# Editing a minibinder against a Bacteroidota cytidyltransferase-like protein

The target was a cytidyltransferase-like domain-containing protein from Bacteroidota, possibly a single domain of it.

Target sequence: MDKREILYGKILSKSELKRKLAFWRYKDQRIVMVYGTFETLKPGIVDMIMQAANQGDVLLVALRSDRLVQKQKGEGCPQFNQFNRAYVLASLLQVSGIVVVEEDELGGLIEQVHPGFTAFCKHATDEEKKLFRSVVDWGGEFAEFDSDKILTEPVSIEGEKAD

Starting minibinder: SRFEKFESMSKEEQRKFMRDLFGVDEDDEDFFGGDLEGDFDELLIFFPSADEEDVRFFRQLRDYFRENFAGEEEEEQ

Modelled complex:
């Protein structure tokens, strides 16, 4: 009954991912996948996650491993290890699962998951963007998001003006 | 039904689905020789969002497994 067990259950090993995929597919759920380091959940990152979640039934986060982040950004990175980054992500209601990705694993993961939708930030590498766009090979869709976006307070829905 | 969809799969496809659902490697030769009671209970814990239809489906899988897979290892011995 520890409420943290809900969060731990979202952080998936490779075998646990296979179990979730089998269950999600048996229920015909559209899988959305996002990818990143997610060390700081700035408003633009949260907004990207919410907009991505709107595109399907379950959201799977592919999280860069500590080793991969260190290789890309240097020693002293990441400031928060992959468990802590995953723990924060797991607290979001819209996140259904999180799997840690090592170097060169992203392409295989996308093939394994067969997502119906992929979301990536404009800072993704050209190779990463190519992998995310490959979902079109099975009829999937993708979108690029501005993760640095500063949100504005929403206007009333009654005043639905397309300005 | 979802169970009818499962029944229409080839036996090899059924084995793969069962291995995936229980998180078992393709190399695990002992899985189909075991008792599913503990594995079924663990399945409900792993999928806490399972509704009554899902639980019924899991129960049907357990019963199907007992009739169609559990005897395979006894014949090999």
């Amino acid at each position: 009954m520890d409420k943290r067990e809900i969060l731990y259950g979202k952080i998936l090993s490779k075998s646990e991912l296979k179990r979730k995929l089998a269950f999600w597919r048996y229920k015909d759920q559209r899988i959305v996948m996002v990818y990143g380091t997610f060390e700081t959940l700035k408003p633009g990152i949260v907004d990207m996650i919410m907009q991505a979640a709107n595109q399907g039934d379950v959201l799977l986060v592919a999280l860069r491993s500590d080793r991969l982040v260190q290789k890309q950004k240097g020693e002293g990175c990441p400031q928060f290890n992959q468990f802590n980054r995953a723990y924060v992500l797991a607290s979001l209601l819209q996140v259904s699962g999180i799997v840690v990705v090592e170097e060169d694993e992203l392409g295989g993961l996308i093939e394994q998951v067969h997502p119906g939708f992929t979301a990536f930030c404009k800072h993704a590498t050209d190779e990463e963007k190519k992998l995310f766009r490959s979902v079109v090979d099975w009829g999937g869709e993708f979108a690029e998001f501005d993760s640095d976006k500063i949100l504005t307070e929403p206007v009333s829905i009654e005043g639905e003006k397309a300005d | 039904s979802r169970f009818e969809k499962f029944e229409s799969m080839s036996k090899e496809e059924q084995r793969k689905f069962m291995r995936d659902l229980f998180g078992v490697d393709e190399d695990d030769e002992d899985f189909f020789g075991g008792d599913l009671e503990g594995d079924f209970d663990e399945l409900l814990i792993f999928f806490p969002s399972a509704d009554e239809e899902d639980v019924r489906f899991f129960r049907q899988l357990r019963d199907y497994f007992r009739e169609n897979f559990a005897g395979e290892e006894e014949e090999e011995q």

Each reported effect rests on a model's assessment of a predicted interface, so structures and outcomes alike were computed, not measured.

## Round 1: D39->P

The edit D39->P, in the binder's third helix, left predicted affinity about the same. Proline can disrupt a helix, but the model could not place the binder reliably with either residue. The starting design remained the running best.

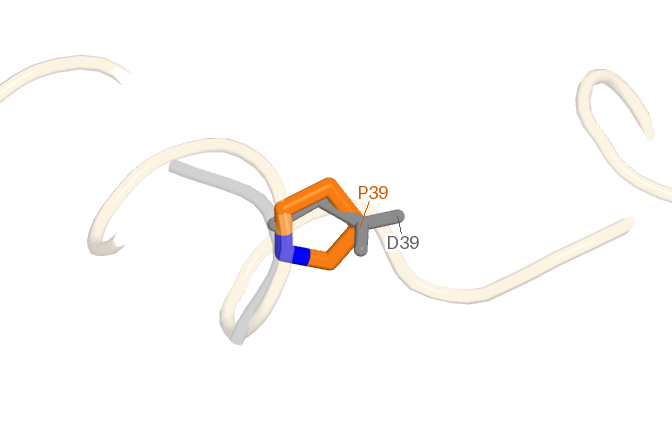
Close-up of D39->P, with no target residue near enough to draw; close-ups show old side chains in gray, new ones in orange and target residues in blue. The close-ups each come from a single predicted structure, whose polar contacts are dashed; the text follows the consensus of the predictions, so the two can differ.

## Round 2: D20->W and F22->E

With D20->W and F22->E together in the binder's second helix, computed binding went down. The pair swapped an acid for an aromatic and an aromatic for an acid. The pose stayed uncertain, so no contact explained the decline, and both edits were dropped.

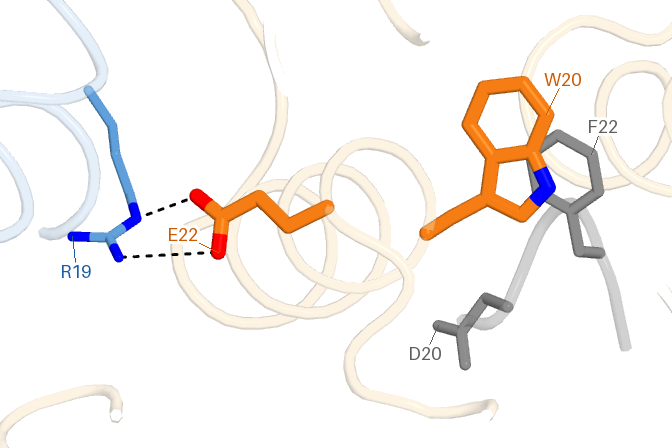
D20->W and F22->E with target R19, the old binder laid onto the new pose.

## Round 3: F47->Y

The predicted effect of F47->Y, in the loop after the binder's third helix, was negative. Tyrosine added a polar hydroxyl to the ring, but without a dependable pose the cause could not be traced. F47 was retained.

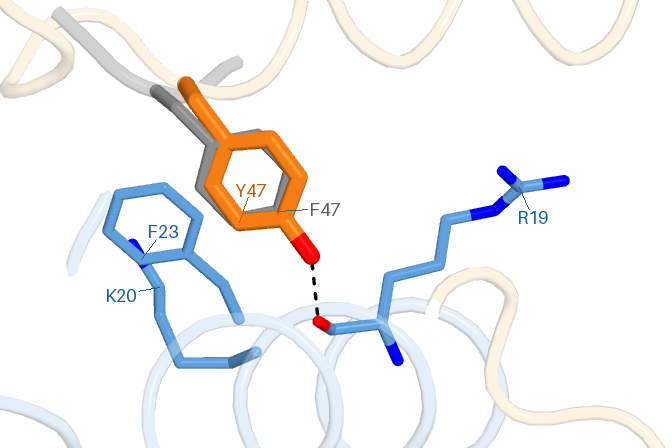
F47->Y with target R19, K20 and F23.

## Round 4: F22->L

F22->L, in the binder's second helix, made the design far more likely to bind, by the model, and gave a new running best. A confident pose emerged, in which L22 only grazed target R19. So light a contact did not explain the gain. The smaller, still hydrophobic side chain may have let the binder's helices settle into a shape that fitted the target.

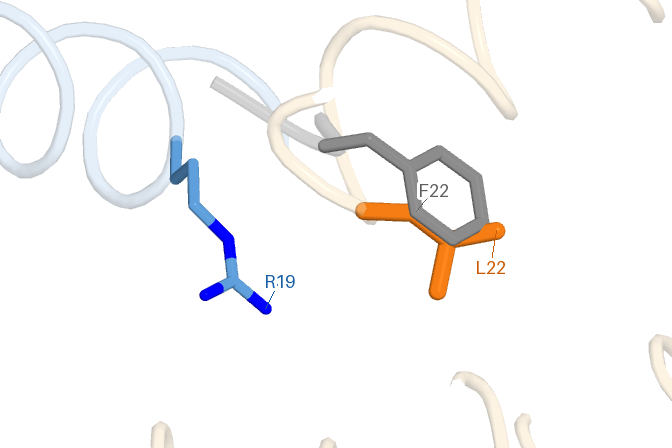
F22->L with target R19.

## Round 5: F58->L

After F58->L in the binder's fourth helix, the modelled interaction got much weaker. Binder F58 had packed against target F23, whereas leucine left no reliable pose. A smaller, nonaromatic side chain probably covered that ring less well. The edit was discarded.

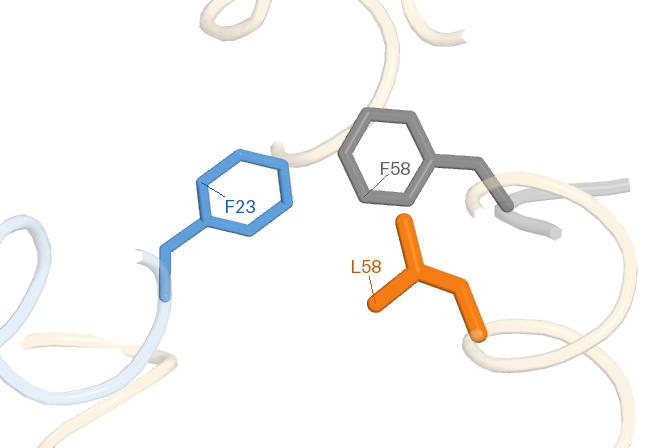
F58->L with target F23.

## Round 6: L22->D

Predicted affinity was far lower with L22->D in the binder's second helix. Leucine had brushed target R19, and although aspartate could in principle pair with arginine, the pose became uncertain. Since phenylalanine had also fared poorly here, the position appeared to prefer a medium-sized aliphatic residue. L22 stayed.

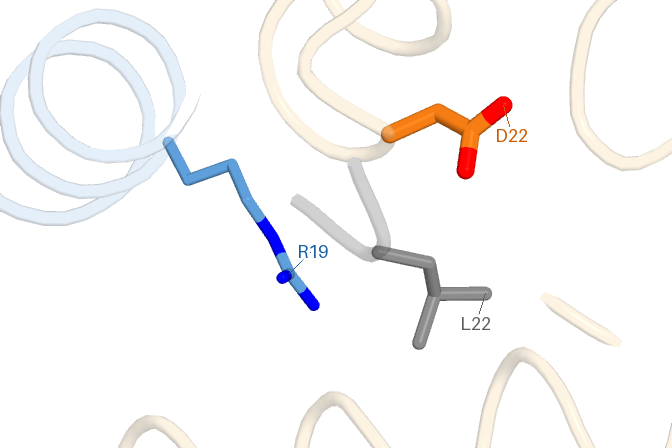
L22->D with target R19.

## Round 7: F58->W

F58->W, in the binder's fourth helix, sent computed binding sharply down. The model could no longer dock the binder with confidence, leaving no dependable counterpart to the packing of F58 on target F23. With both leucine and tryptophan disfavored, the site seemed to need phenylalanine's particular size and shape, and F58 was kept.

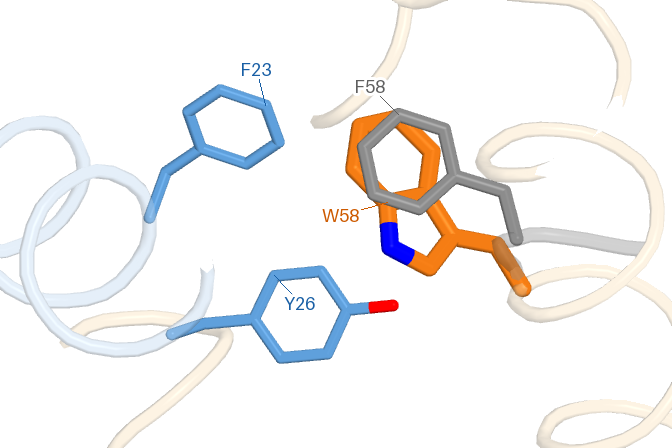
F58->W with target F23 and Y26.

## Round 8: R2->L and S49->D

The binder edits R2->L, in the first helix, and S49->D, in a loop, had a positive predicted effect, and both entered the running best. Binder R2 had packed on target K27, bringing two positive charges close together. Leucine removed that pairing, kept the packing and a backbone hydrogen bond to target Y26, and added packing on Y26. Neither S49 nor D49 held a steady target contact. Relief of repulsion and extra hydrophobic contact offered a plausible explanation, but neither edit was tested alone.

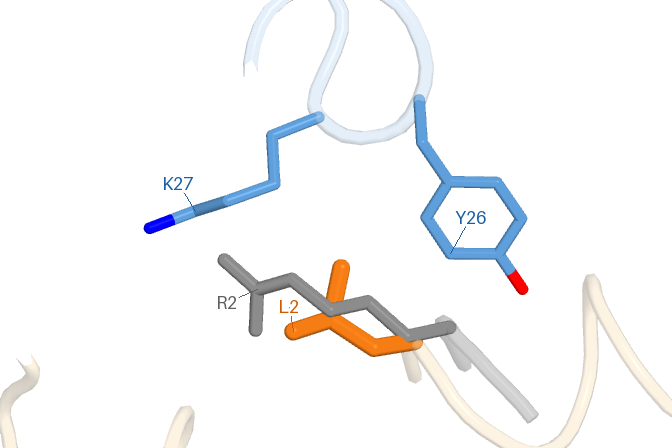
R2->L with target Y26 and K27.

## Round 9: L43->R and F47->L

Combining L43->R in the binder's third helix with F47->L in the following loop made the modelled interaction much weaker. Binder L43 had only skimmed target R19, while R43 formed a backbone hydrogen bond to it. F47 had packed on target K20 and F23, but L47 reached only K20.

Elsewhere, binder P48 gained packing on target G9 and binder D49 gained a salt bridge with target K20, while binder E42 lost its salt bridge with target R19. The losses apparently outweighed the gains, and neither edit was adopted.

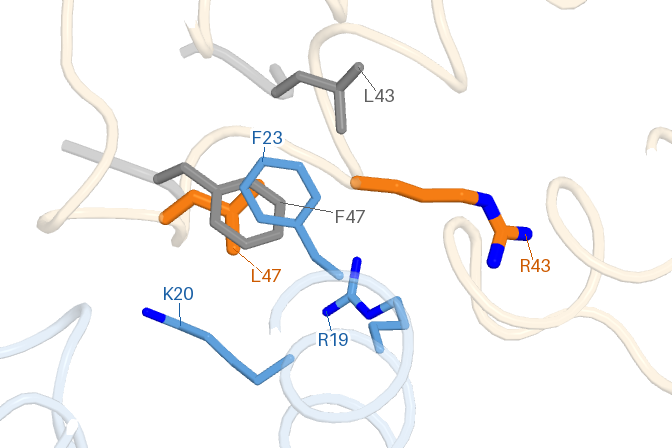
L43->R and F47->L with target R19, K20 and F23.

## Round 10: D20->Y and F47->L

With D20->Y in the binder's second helix and F47->L in the loop, the design was far less likely to bind, by the model. Binder position 20 lay lightly against target R19 and A22 before and after. L47 again kept target K20 but lost F23, and the salt bridge from binder E42 to target R19 again disappeared. This repetition pointed to F47->L, although it was never tested alone. Both edits were set aside.

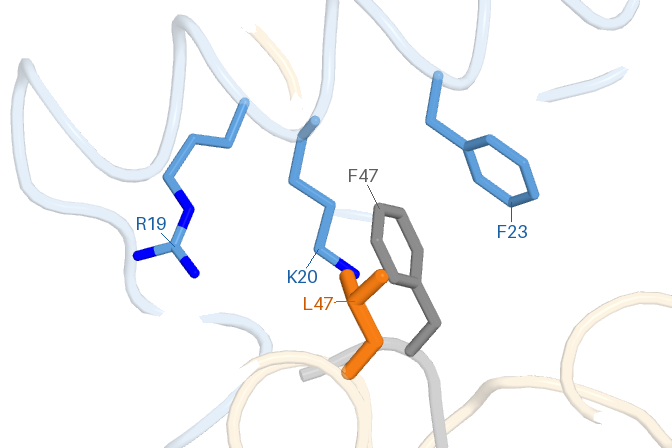
F47->L with target R19, K20 and F23.

## Round 11: R19->K and V55->K

Computed binding held about level after R19->K and V55->K, in the binder's second and fourth helices. Neither position engaged the target steadily, before or after, which may explain why the added positive charge was tolerated. The running best was unchanged.

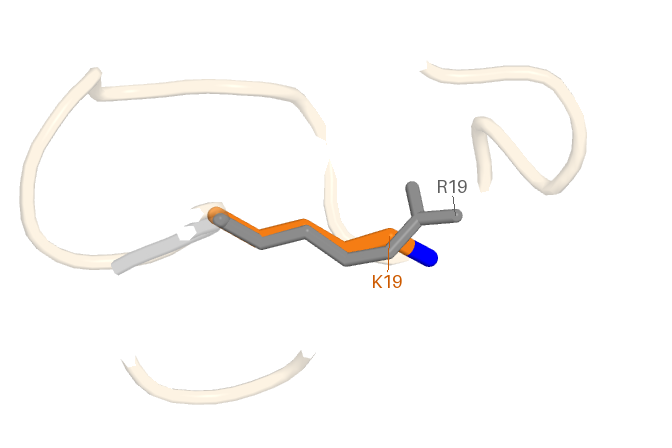
Binder R19->K, with no target residue near enough to draw.

## Round 12: R56->E

The predicted effect of R56->E, in the binder's fourth helix, was neutral. Despite the charge reversal, neither side chain made lasting contact with the target. The edit was not carried forward.

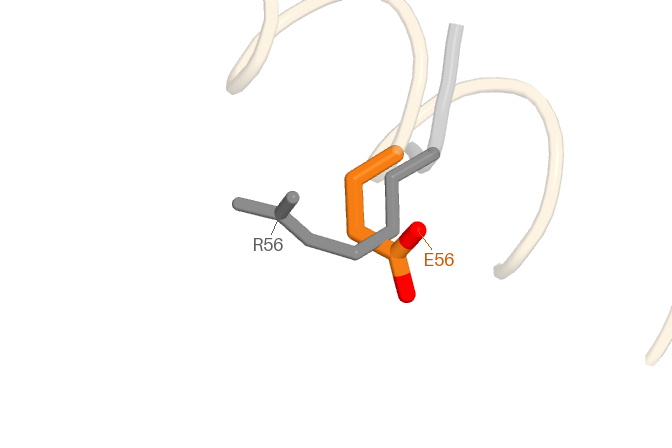
R56->E, with no target residue within drawing range.

## Round 13: P48->N

Predicted affinity was higher with P48->N, in the loop after the binder's third helix, and this design became the running best. Proline had grazed target K20, whereas asparagine lightly touched target E5, I6 and G9. These faint contacts did not clearly account for the gain. Freeing the backbone from proline's ring may have helped the loop, including the neighboring F47, to seat itself.

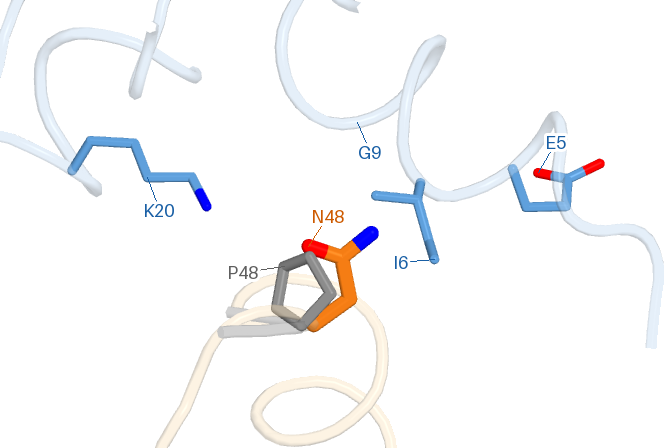
P48->N with target E5, I6, G9 and K20.

## Round 14: E76->D

E76->D, in the binder's C-terminal tail, left the modelled interaction essentially unchanged. It shortened an acidic side chain, and neither version had a persistent partner on the target. E76 was retained.

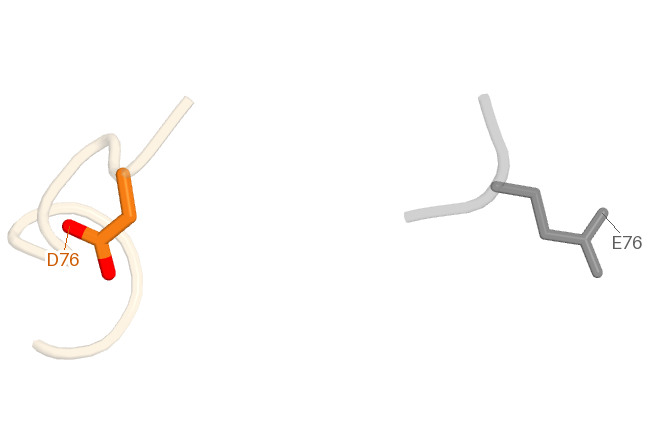
E76->D, with the old binder laid onto the new pose and no target residue near enough to draw.

## Round 15: R15->K and I45->R

After R15->K and I45->R, in the binder's second and third helices, the design was about as likely to bind as before, by the model. Neither position contacted the target consistently in either design. Binder N48 gained a hydrogen bond to the backbone of target E5, with no evident net benefit, and the pair was not kept.

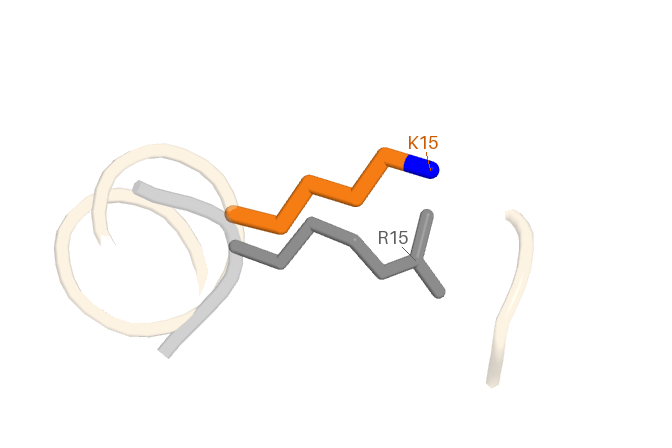
R15->K, with no target residue close enough to show.

## Round 16: D54->E and F69->L

Predicted affinity was similar with D54->E in the binder's fourth helix and F69->L in a loop. Like D54, the longer E54 packed on target F23 and formed a salt bridge with target K27, but it no longer packed on K27. Position 69 had no steady target contact either way.

Binder L2 also lost its packing on K27, and binder F46 lost a backbone hydrogen bond to target K20. The surviving salt bridge and F23 packing may have mattered more than these losses. The running best stood.

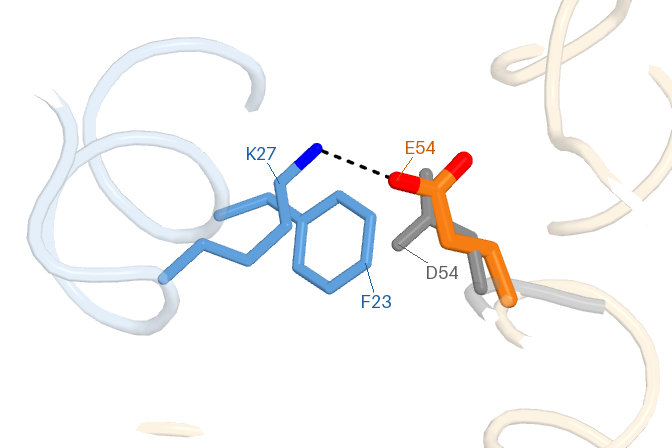
D54->E with target F23 and K27.

## Round 17: Q77->N

Computed binding hardly moved with Q77->N at the binder's C terminus. Neither amide side chain settled against the target, and the edit was not taken up.

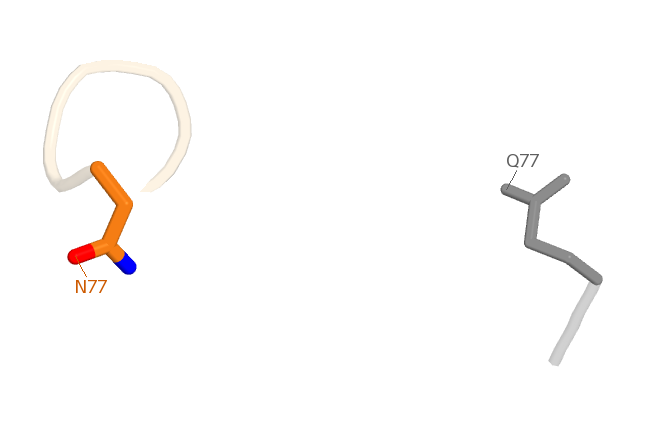
Q77->N, with the old binder laid onto the new pose and no nearby target residue to draw.

## The final design and the target's preferences

The best design overall came from round 13 and carried R2->L, F22->L, P48->N and S49->D. Its predicted affinity was far higher than that of the start, and its interface was modelled with confidence.

Final minibinder: SLFEKFESMSKEEQRKFMRDLLGVDEDDEDFFGGDLEGDFDELLIFFNDADEEDVRFFRQLRDYFRENFAGEEEEEQ

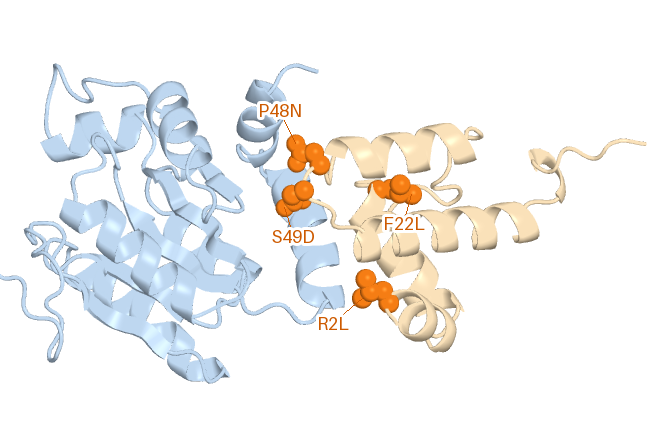
The final complex, with the target in pale blue, the binder in pale orange and side chains that differ from the start as orange spheres.

The predictions favored hydrophobic, largely aromatic cover for target F23 and Y26. Binder L21, F47, D54, F57 and F58 packed on F23, and binder L2, K5, F17 and F57 on Y26. Binder F46 lay across target E16, R19 and K20. Hydrogen bonds involving the backbone linked binder L2, K5 and F6 to Y26, L21 to R19, and F46 to K20.

Around this patch, the favored design matched the target's charges. Binder E42, D49 and D54 formed salt bridges with target R19, K20 and K27, respectively, and binder K5 paired with target D28. Most of these were never probed directly, though position 54 appeared to accept either acid.

Overall, the predictions favored phenylalanine at binder positions 58 and probably 47, leucine at 22, asparagine over proline at 48 and, tentatively, leucine over a positive charge at 2. They argued against shrinking or enlarging the phenylalanines that met target F23, and against an acid or phenylalanine at binder position 22. Edits confined to positions without steady target contact made little predicted difference.